# An antibody Fv against a RelE/ParE family toxin

The starting design is an antibody Fv whose heavy chain (HC) lies across the helices of a bacterial type II toxin-antitoxin system RelE/ParE family toxin, while its light chain (LC) reaches a neighboring strand. All structures and binding outcomes here are computed, and none has been measured.

Target sequence: MKQYRIDIAPEAGQEIEDIYLYIAEDSPDNAAGWYFVLHDKIQTLKDYPARCPLAFESSFYDYEIRNLIVGNYRVLFRIDGQIVQILHVKHGAQERKPF

Starting design: VH: QVQLVQSGAEVKKPGASVKVSCKAFGYIFIVYGIHWVRQAPGQGLEWVGWISPYYGDTNYAQKFQGRVTMTRDTSISTAYMELSRLRSDDTAVYYCARERPYKDIADIWGQGTMVTVSS VL: DIQMTQSPSSVSASVGDRVTIACRASESIRNYLNWYQQRPGKAPQLLIYAASNLQSGVPSRFSGSGSGTDFTLTINSLQPEDFATYYCQQSSTDSWTFGGGTKLEIK

Predicted structure:
């Protein structure tokens, strides 16, 4: 089975950086650890990304949005052909509302 | 505060090799990718390649495949680019640049290293 | 490889002018287009990423637009420090490519 290509939307890239810097204020080691765990989990979406359930946010749009849980964070993504588009990375406690 | 500091200028003869270093300060070296970009005198920017300091994997421009090797030493937060079988058209300023996580942009650049290849 | 074509290769303008620089990709790069400024003797600096987002610290007189294959960098009300060379760069693929550059000169 052919693998999907991972694309990071600009907003998701910014959110990842913001979370990284936030953690790094208290612990650079924890920030690095968090980043690489996130990276590795996102790379698993290259295979069978549809295994991830629909996110509540999908109800606001006419396309499917799925989520992958990484620790306390949710990786929100869309499957478009052979591309997995990473749309947002949100803390699990954040309100579920339109982007 | 956040900066990339490169090794000094080099003068080489055709056929030789050059190894340029790029030392990172003020940030966690392994989290950010490192790009190498060169600029011949009076010319535009040319991408040479990229390395992941954490994983050690690389991606090189087709033009440089077989002649460039990018490495790093995470214990001293330093990236390296080695270019072999030098020719006069390799004369250029070589820059290292930090890639922001998941943004595919070069936000912090080293000061550049002039490599002169004279016959 | 994705080829990036900038136009014009140079432009002369005066302080206060509005300048537009074009960049065209040989195939769609969606919005994966970045703009860099390079002052003489200095390393490049990021201005705009993802076609239209200003990098932190970049004055609001700079703006970017476009998607797909056609992109534009606009500088409103040129300042003396804006006389430099500007490069577009695609990050749509693992193999980056830069445009040929546009040199902005004082008239």
């Amino acid at each position: 089975m052919k693998q999907y290509r991972i694309d990071i939307a600009p907003e998701a890239g910014q959110e990842i950086e913001d979370i990284y810097l936030y953690i790094a204020e208290d612990s650079p080691d924890n920030a690095a650890g968090w980043y690489f765990v996130l990276h590795d989990k996102i790379q698993t979406l290259k295979d069978y990304p549809a295994r991830c359930p629909l996110a509540f946010e999908s109800s606001f749009y006419d396309y499917e949005i799925r989520n992958l849980i990484v620790g306390n964070y949710r990786v929100l993504f869309r499957i478009d052909g052979q591309i997995v588009q990473i749309l947002h990375v949100k803390h699990g406690a954040q309100e579920r509302k339109p982007f | 505060q956040v900066q990339l500091v490169q090794s000094g200028a080099e003068v080489k003869k055709p056929g030789a090799s050059v190894k340029v270093s790029c030392k990172a300060f003020g940030y966690i070296f392994i989290v950010y990718g490192i790009h190498w970009v060169r600029q011949a005198p009076g010319q535009g920017l040319e991408w040479v390649g990229w390395i992941s300091p954490y994983y050690g994997d690389t991606n090189y421009a087709q033009k440089f495949q077989g002649r460039v090797t990018m490495t790093r030493d995470t214990s001293i937060s330093t990236a390296y680019m080695e270019l072999s079988r030098l020719r006069s058209d390799d004369t250029a300023v070589y820059y290292c640049a930090r890639e922001r996580p998941y943004k595919d942009i070069a936000d912090i650049w080293g000061q550049g290293t002039m490599v002169t290849v004279s016959s | 490889d994705i080829q990036m074509t900038q136009s014009p290769s140079s432009v002369s303008a005066s302080v206060g002018d509005r300048v537009t620089i074009a960049c065209r990709a040989s195939e769609s790069i969606r919005n994966y287009l970045n703009w860099y400024q390079q002052r003489p003797g200095k390393a490049p600096q990021l201005l705009i990423y993802a076609a239209s987002n200003l990098q932190s610290g970049v004055p609001s007189r700079f703006s970017g637009s476009g998607s797909g294959t056609d992109f534009t960098l606009t500088i409103n009300s040129l300042q003396p420090e804006d006389f430099a060379t500007y490069y577009c760069q695609q990050s749509s693929t693992d193999s980056w490519t830069f445009g040929g550059g546009t040199k902005l000169e004082i008239k």

Numbering is sequential along each chain. Binder residues are marked HC or LC, and unmarked residues belong to the target.

In CDR-H3, HC Tyr102 nestles among Ile8, Ile16, Tyr35 and His39, hydrogen-bonding to the last. HC Pro101 rests on Tyr35, HC Arg100 forms a salt bridge with Glu17, and HC Lys103 covers Gly13 and hydrogen-bonds to Gln14.

In CDR-H1, HC Ile28 meets Pro28, and HC Val31 touches Tyr20, Ala32, Tyr35 and Phe36. HC Ile30, HC Tyr54 and HC Tyr55 also gather around Phe36. LC Ala50 lies against Pro10, and LC Arg30 pairs with Asp7 near the like-charged Arg5.

Each variant is compared with the parent sequence, meaning the best design so far.

## CDR-H3 and the light-chain edge

Q: HC Pro101 touches only Tyr35, and LC Asn53 has no lasting target contact. What does HC P101M/LC N53Y do?

A: Predicted affinity increases, and this variant becomes the parent sequence. HC Met101 reaches Ile16, Glu17, Tyr20 and Tyr35, while LC Tyr53 hydrogen-bonds to Glu11. The LC Ser92 backbone also gains a hydrogen bond to Arg5. Longer reach could help at either replaced position, and their contributions cannot be separated here.

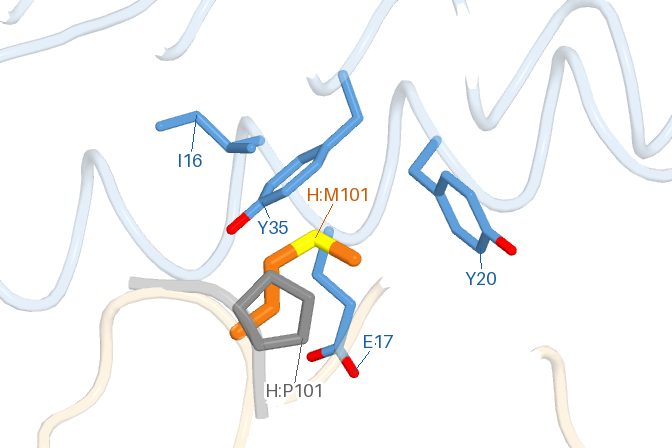
HC P101M is shown with the old side chain gray, the new one orange, and target Ile16, Glu17, Tyr20 and Tyr35 blue. Only one of the repeated predictions is pictured each time, with dashes for its possible hydrogen bonds; the discussion ignores those that don't recur across predictions.

Q: LC Ser92 hydrogen-bonds to Arg5 through its backbone. How does LC S92G fare?

A: Computed binding is about the same, so the parent sequence stays. LC Gly92 loses the contact, perhaps through added flexibility, which suggests this bond contributes little.

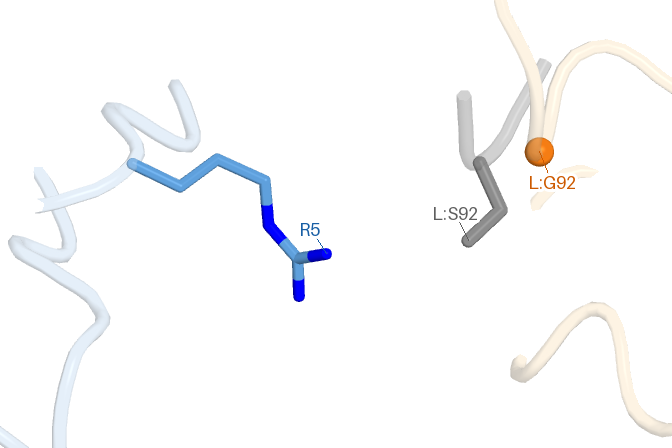
LC S92G appears beside target Arg5.

## The aromatic patch around Tyr35 and Phe36

Q: HC Tyr54 leans on Phe36, and HC Tyr102 contacts Ile8, Ile16, Tyr35 and His39. What follows from HC Y54F/Y102T?

A: The variant is predicted to bind far more weakly and is dropped. HC Phe54 still meets Phe36. HC Thr102 keeps three neighbors and hydrogen-bonds to the Gly13 backbone but loses His39, and the LC Ser92 bond to Arg5 also goes. Short, branched threonine may fill the hollow poorly, though neither replacement is tested alone.

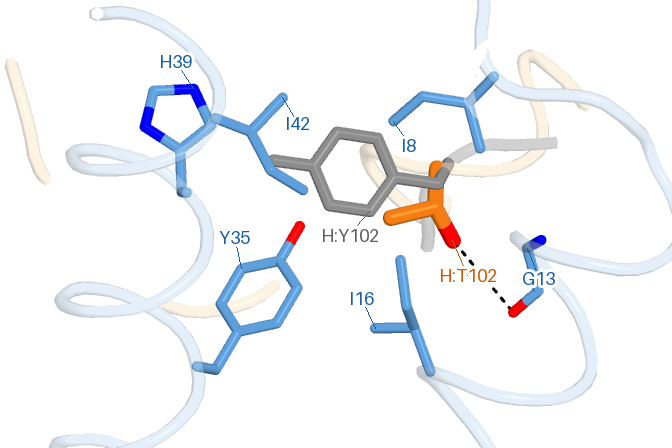
HC Y102T is shown among target Ile8, Gly13, Ile16, Tyr35 and His39.

Q: HC Ile30 touches Phe36, while HC Val31 sits among Tyr20, Ala32 and Tyr35. What about HC I30T/V31L?

A: Computed binding goes down sharply, and the parent sequence is kept. The antibody cannot be placed reliably, so there are no contacts to explain the loss or assign it to one replacement.

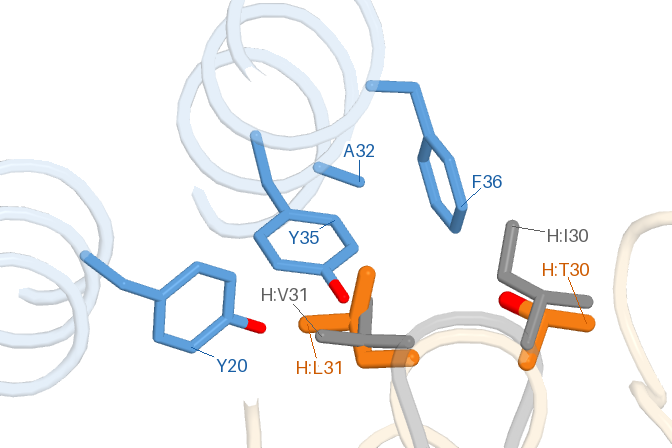
HC I30T/V31L appears with target Tyr20, Ala32, Tyr35 and Phe36.

Q: HC Val31 and HC Met101 both touch Tyr20 and Tyr35. How does the site take the two rings of HC V31Y/M101W?

A: The pair is predicted to destabilize the complex greatly and is set aside. No trustworthy binding arrangement emerges. Two bulky rings may compete for one surface, but that is conjecture.

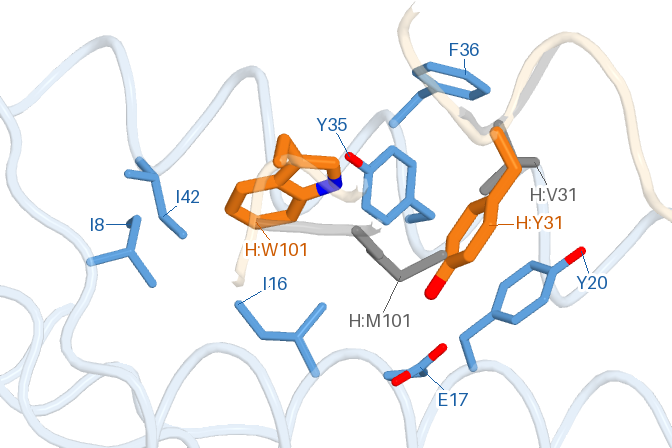
HC V31Y/M101W is laid onto the earlier design's pose, near target Ile16, Tyr20, Tyr35 and Phe36.

## The acidic residues and their aromatic neighbors

Q: HC Tyr55 touches Phe36 and His39 and hydrogen-bonds to Asp40, while LC Tyr32 rests on Asp7. What does HC Y55V/LC Y32H change?

A: Predicted affinity holds level, and the parent sequence stays. HC Val55 loses regular contact with the target, while LC His32 hydrogen-bonds to Asp7. Either the HC Tyr55 contacts are dispensable or the new bond offsets their loss.

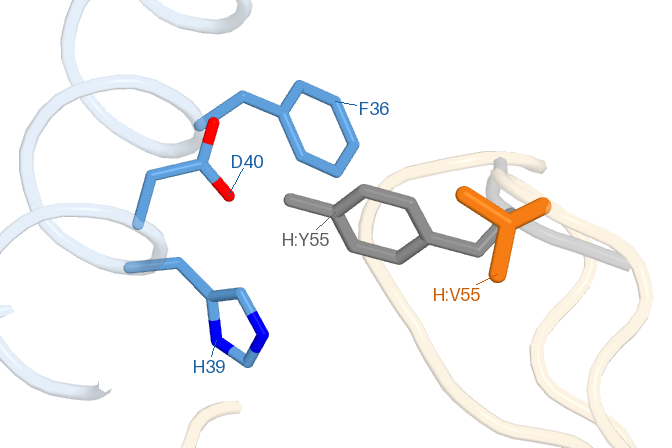
HC Y55V is shown with target Phe36, His39 and Asp40.

Q: HC Arg100 lies against Glu17 in a salt bridge. What happens with HC R100L?

A: Computed binding hardly moves, and the replacement is not kept. HC Leu100 still touches Glu17, and HC Lys103 takes over the salt bridge, plausibly compensating. Among other shifts, LC Tyr49 gains a hydrogen bond to Gln14, and HC Asp107 comes near the like-charged Glu17.

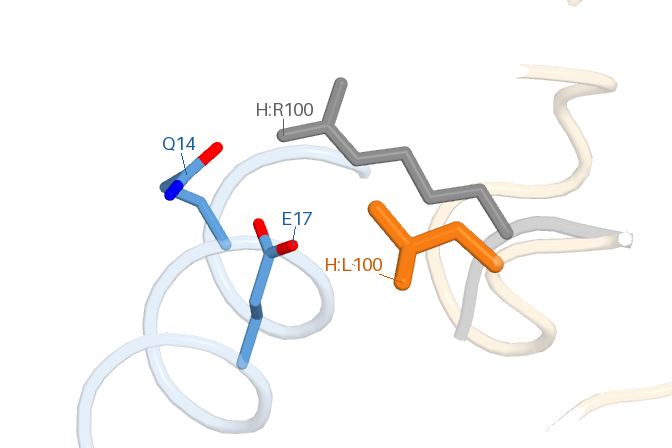
HC R100L appears beside target Gln14 and Glu17.

Q: HC Val31 contacts Tyr20, Ala32 and Tyr35, and HC Met101 spans Ile16, Glu17, Tyr20 and Tyr35. How does HC V31F/M101Y compare?

A: Predicted affinity decreases, so the parent sequence stands. The antibody sits differently, with HC Phe31 against Ile16, Tyr20 and Tyr35, while HC Tyr101 moves to Ile8 and makes a backbone hydrogen bond to His39. The original arrangement probably lacks room for both rings.

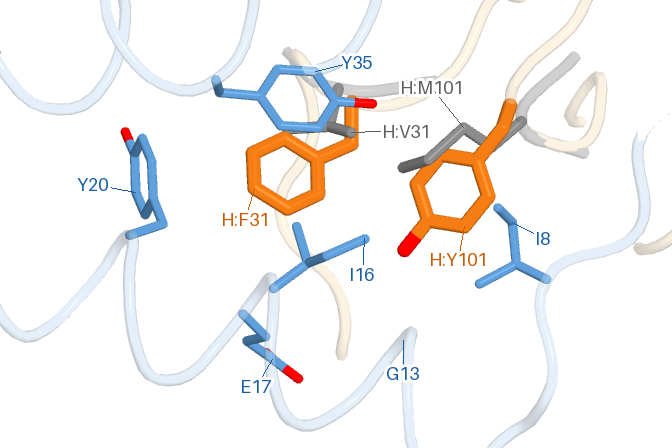
HC V31F/M101Y is shown with the old binder laid onto the new pose, near target Ile8, Ile16, Tyr20 and Tyr35.

Q: With HC Tyr54 on Phe36 and LC Tyr32 on Asp7, what comes of HC Y54S/LC Y32D?

A: This variant is predicted to bind more weakly and is discarded. HC Ser54 still touches Phe36 and HC Ile28 gains Tyr20, but HC Tyr55 slips off Phe36 and LC Asp32 has no stable contact. Serine offers less surface than a ring, and aspartate may be repelled by Asp7. Either could explain the loss.

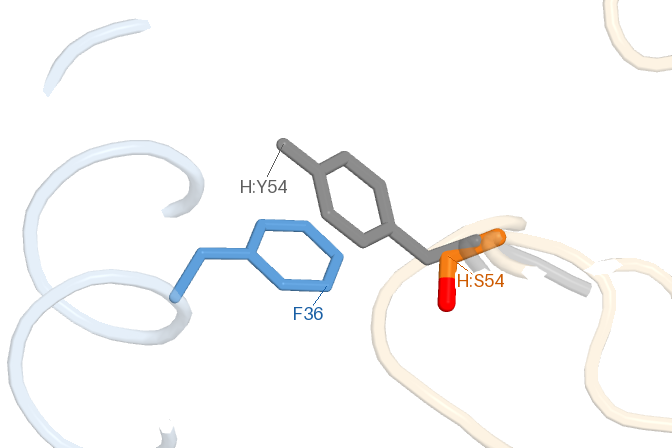
HC Y54S appears next to target Phe36.

## The helix from Pro10 to Tyr20 and nearby loops

Q: HC Lys103 touches and hydrogen-bonds to Gln14, and the LC Ser92 backbone bonds to Arg5. What does HC K103L/LC S92Y do?

A: The variant is predicted to bind more tightly and becomes the parent sequence. HC Leu103 settles over Pro10 and Gly13, while LC Tyr92 keeps the backbone bond and also lies against Arg5. Glycine leaves an open patch on the helix that may suit leucine, and rings often pair well with arginine, so either replacement could be responsible.

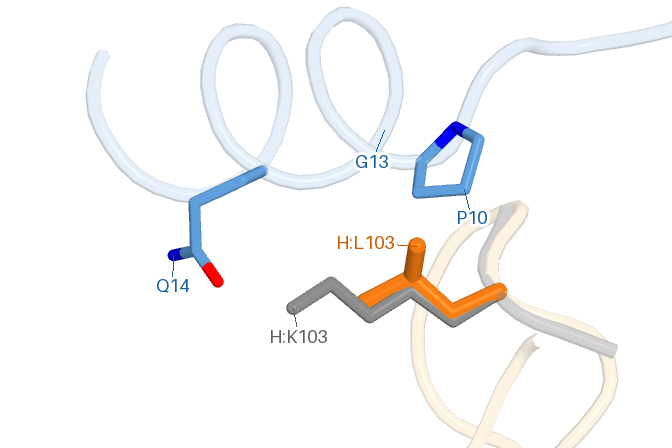
HC K103L is shown with target Pro10, Gly13 and Gln14.

Q: HC Gly33 makes no persistent contact with the target. What is the effect of HC G33K?

A: Computed binding goes up, and the replacement is carried forward. HC Lys33 has no persistent contact either, although the HC Met101 contact with Ile16, seen earlier, is picked up again. The benefit may be indirect, through loop shape or charge, but the contacts do not settle it.

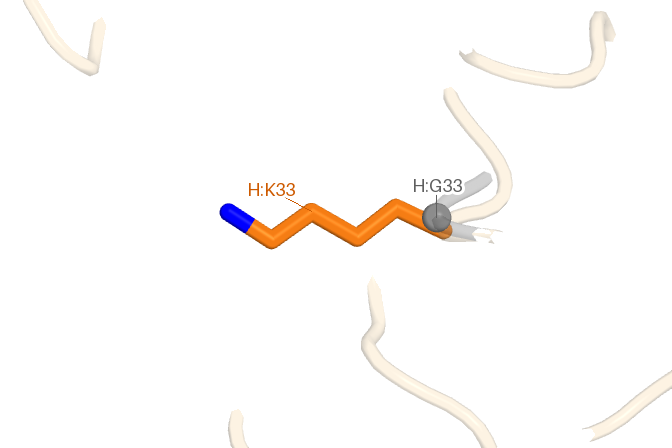
HC G33K is shown with no target residue close enough to draw.

Q: HC Met101 touches Ile16, Glu17, Tyr20 and Tyr35, while HC Ala106 has no regular target partner. What about HC M101P/A106L?

A: Predicted affinity is essentially unchanged, so the parent sequence stays. HC Pro101 touches only Tyr35, HC Leu106 stays off the target, and HC Tyr32 now meets Tyr20. Methionine's wider reach seems dispensable, perhaps because that tyrosine covers part of the same surface.

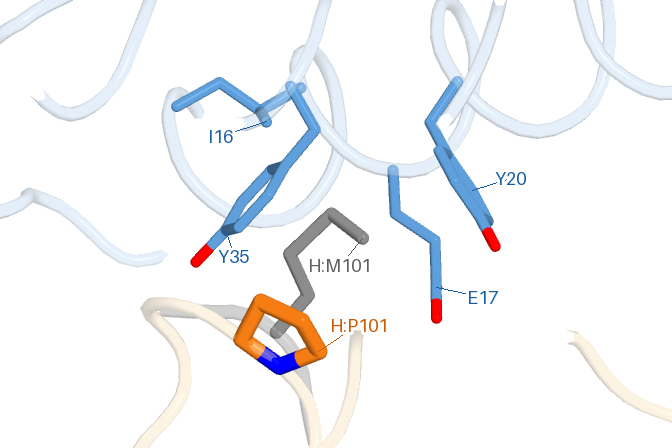
HC M101P appears with target Ile16, Glu17, Tyr20 and Tyr35.

## The hollow between Ile8 and His39

Q: HC Tyr102 sits among Ile8, Ile16, Tyr35 and His39, and HC Leu103 covers Pro10 and Gly13. How does HC Y102H/L103I fare?

A: Computed binding stays about level, and neither replacement is kept. HC His102 loses His39 but retains the other three neighbors and hydrogen-bonds to Tyr35. HC Ile103 touches only Gly13. A smaller ring apparently serves here.

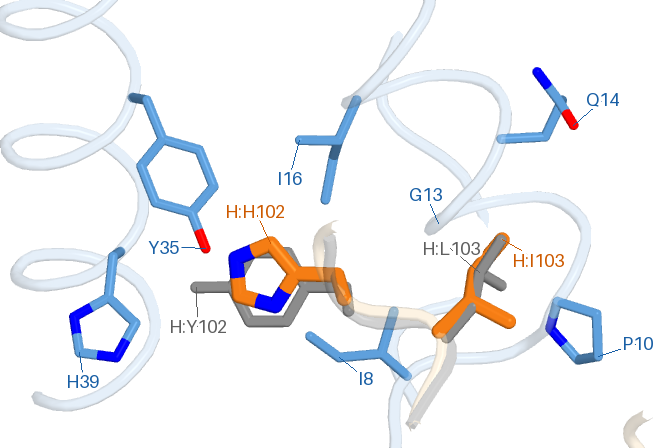
HC Y102H/L103I is shown among target Ile8, Pro10, Gly13, Ile16, Tyr35 and His39.

Q: HC Val31 meets Tyr20, Ala32 and Tyr35, while HC Tyr102 fills the hollow and bonds to His39. What follows from HC V31L/Y102L?

A: The complex is predicted to be about as stable, and the parent sequence remains. In a different pose, HC Leu31 touches Tyr20 and Tyr35, and HC Leu102 reaches Ile8, His39 and Ile42. Hydrophobic bulk may substitute for the ring. HC Leu31 is tolerated in this setting, so it cannot simply be blamed for the HC I30T/V31L result.

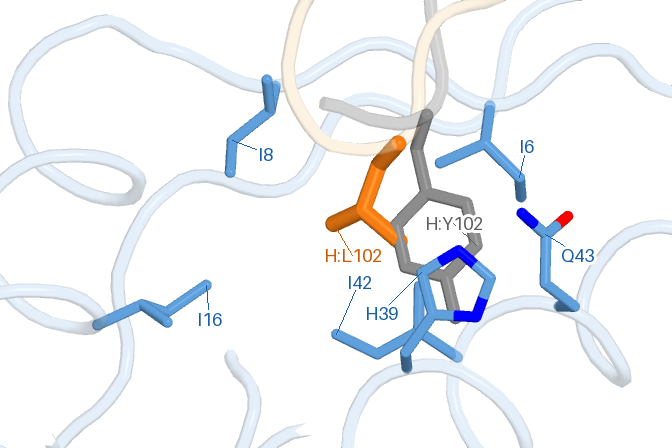
HC Y102L is shown with the old binder laid onto the new pose, near target Ile8, His39 and Ile42.

## The surfaces at Tyr20 and Glu11

Q: HC Met101 spans Ile16, Glu17, Tyr20 and Tyr35. LC Tyr53 lies on Pro10 and Glu11, hydrogen-bonding to the latter. What does HC M101L/LC Y53N do?

A: Computed binding goes down, and the variant is dropped. HC Leu101 keeps Tyr20 and Tyr35, LC Asn53 only grazes Pro10, and LC Ala50 loses Pro10. Since even proline can be tolerated at HC position 101, losing LC Tyr53 is the likelier cause, though it is not isolated.

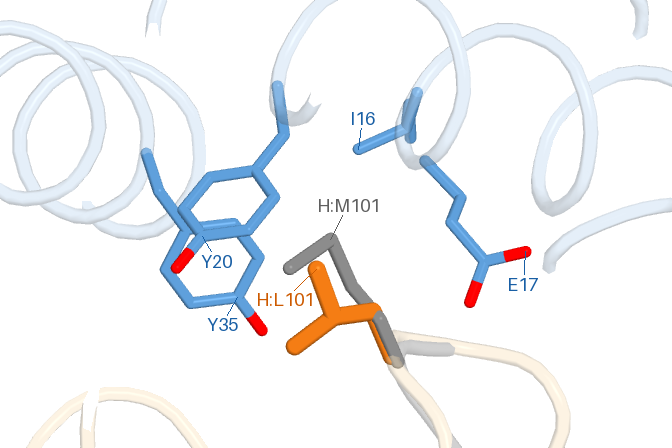
HC M101L appears with target Ile16, Glu17, Tyr20 and Tyr35.

Q: HC Met101 has those same four neighbors, and HC Ile105 has no lasting target contact. What comes of HC M101P/I105N?

A: The pair is predicted to stabilize the complex and is carried forward. HC Pro101 touches only Tyr35, and HC Asn105 stays off the target. Around them, HC Tyr32 gains Tyr20, HC Tyr102 gains Ile42, HC Leu103 trades Pro10 for Glu17, and HC Arg100 loses a hydrogen bond to Gln14. The contrast with HC M101P/A106L suggests that asparagine helps the loop settle, possibly only together with proline.

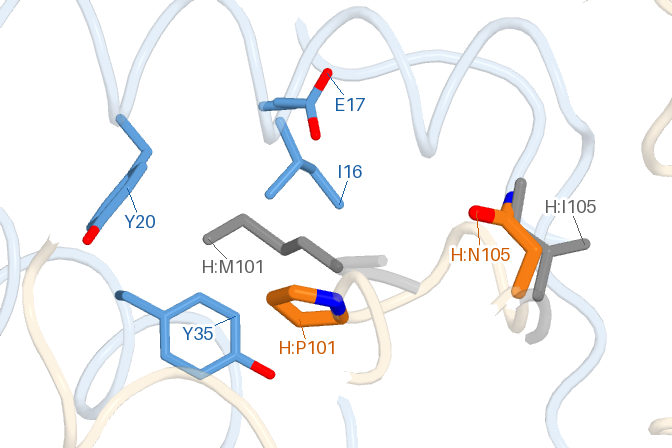
HC M101P/I105N is shown with target Ile16, Glu17, Tyr20 and Tyr35.

## The whole interface

This last variant is the best overall and is predicted to bind far more tightly than the start. It carries HC G33K/K103L/I105N and LC N53Y/S92Y, with HC Pro101 restored.

Final design: VH: QVQLVQSGAEVKKPGASVKVSCKAFGYIFIVYKIHWVRQAPGQGLEWVGWISPYYGDTNYAQKFQGRVTMTRDTSISTAYMELSRLRSDDTAVYYCARERPYLDNADIWGQGTMVTVSS VL: DIQMTQSPSSVSASVGDRVTIACRASESIRNYLNWYQQRPGKAPQLLIYAASYLQSGVPSRFSGSGSGTDFTLTINSLQPEDFATYYCQQSYTDSWTFGGGTKLEIK

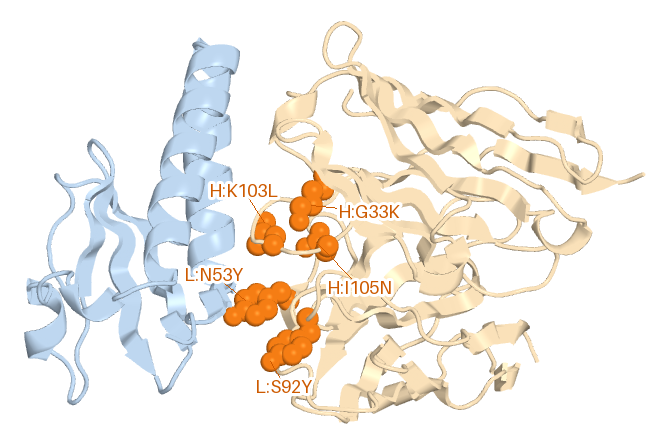
The final complex is shown with the target pale blue, the binder pale orange, and side chains that differ from the start as orange spheres.

The predictions favor a substantial side chain at HC position 102, in the hollow lined by Ile8, Ile16, Tyr35, His39 and Ile42. Tyrosine fits, and histidine and leucine are tolerated in the pairs tried. Beside it, compact HC Val31 and HC Pro101 suit Tyr35, while HC Ile30 and HC Tyr54 supply hydrophobic surface for Phe36.

Toward the edge, the favored designs put nonpolar HC Leu103 over Gly13 and tyrosines at LC positions 32, 53 and 92 against Asp7, Glu11 and Arg5, respectively, though that evidence comes from paired replacements. They also carry HC Lys33 and HC Asn105, neither in steady contact with the target, and only the lysine's benefit is isolated. Individual polar contacts, such as the HC Arg100 salt bridge, appear replaceable.

The predictions disfavor rings at both HC positions 31 and 101. They also disfavor the combinations that put small polar residues in place of larger contacting ones: threonine at HC 30 or 102, serine at HC 54 with aspartate at LC 32, and asparagine at LC 53.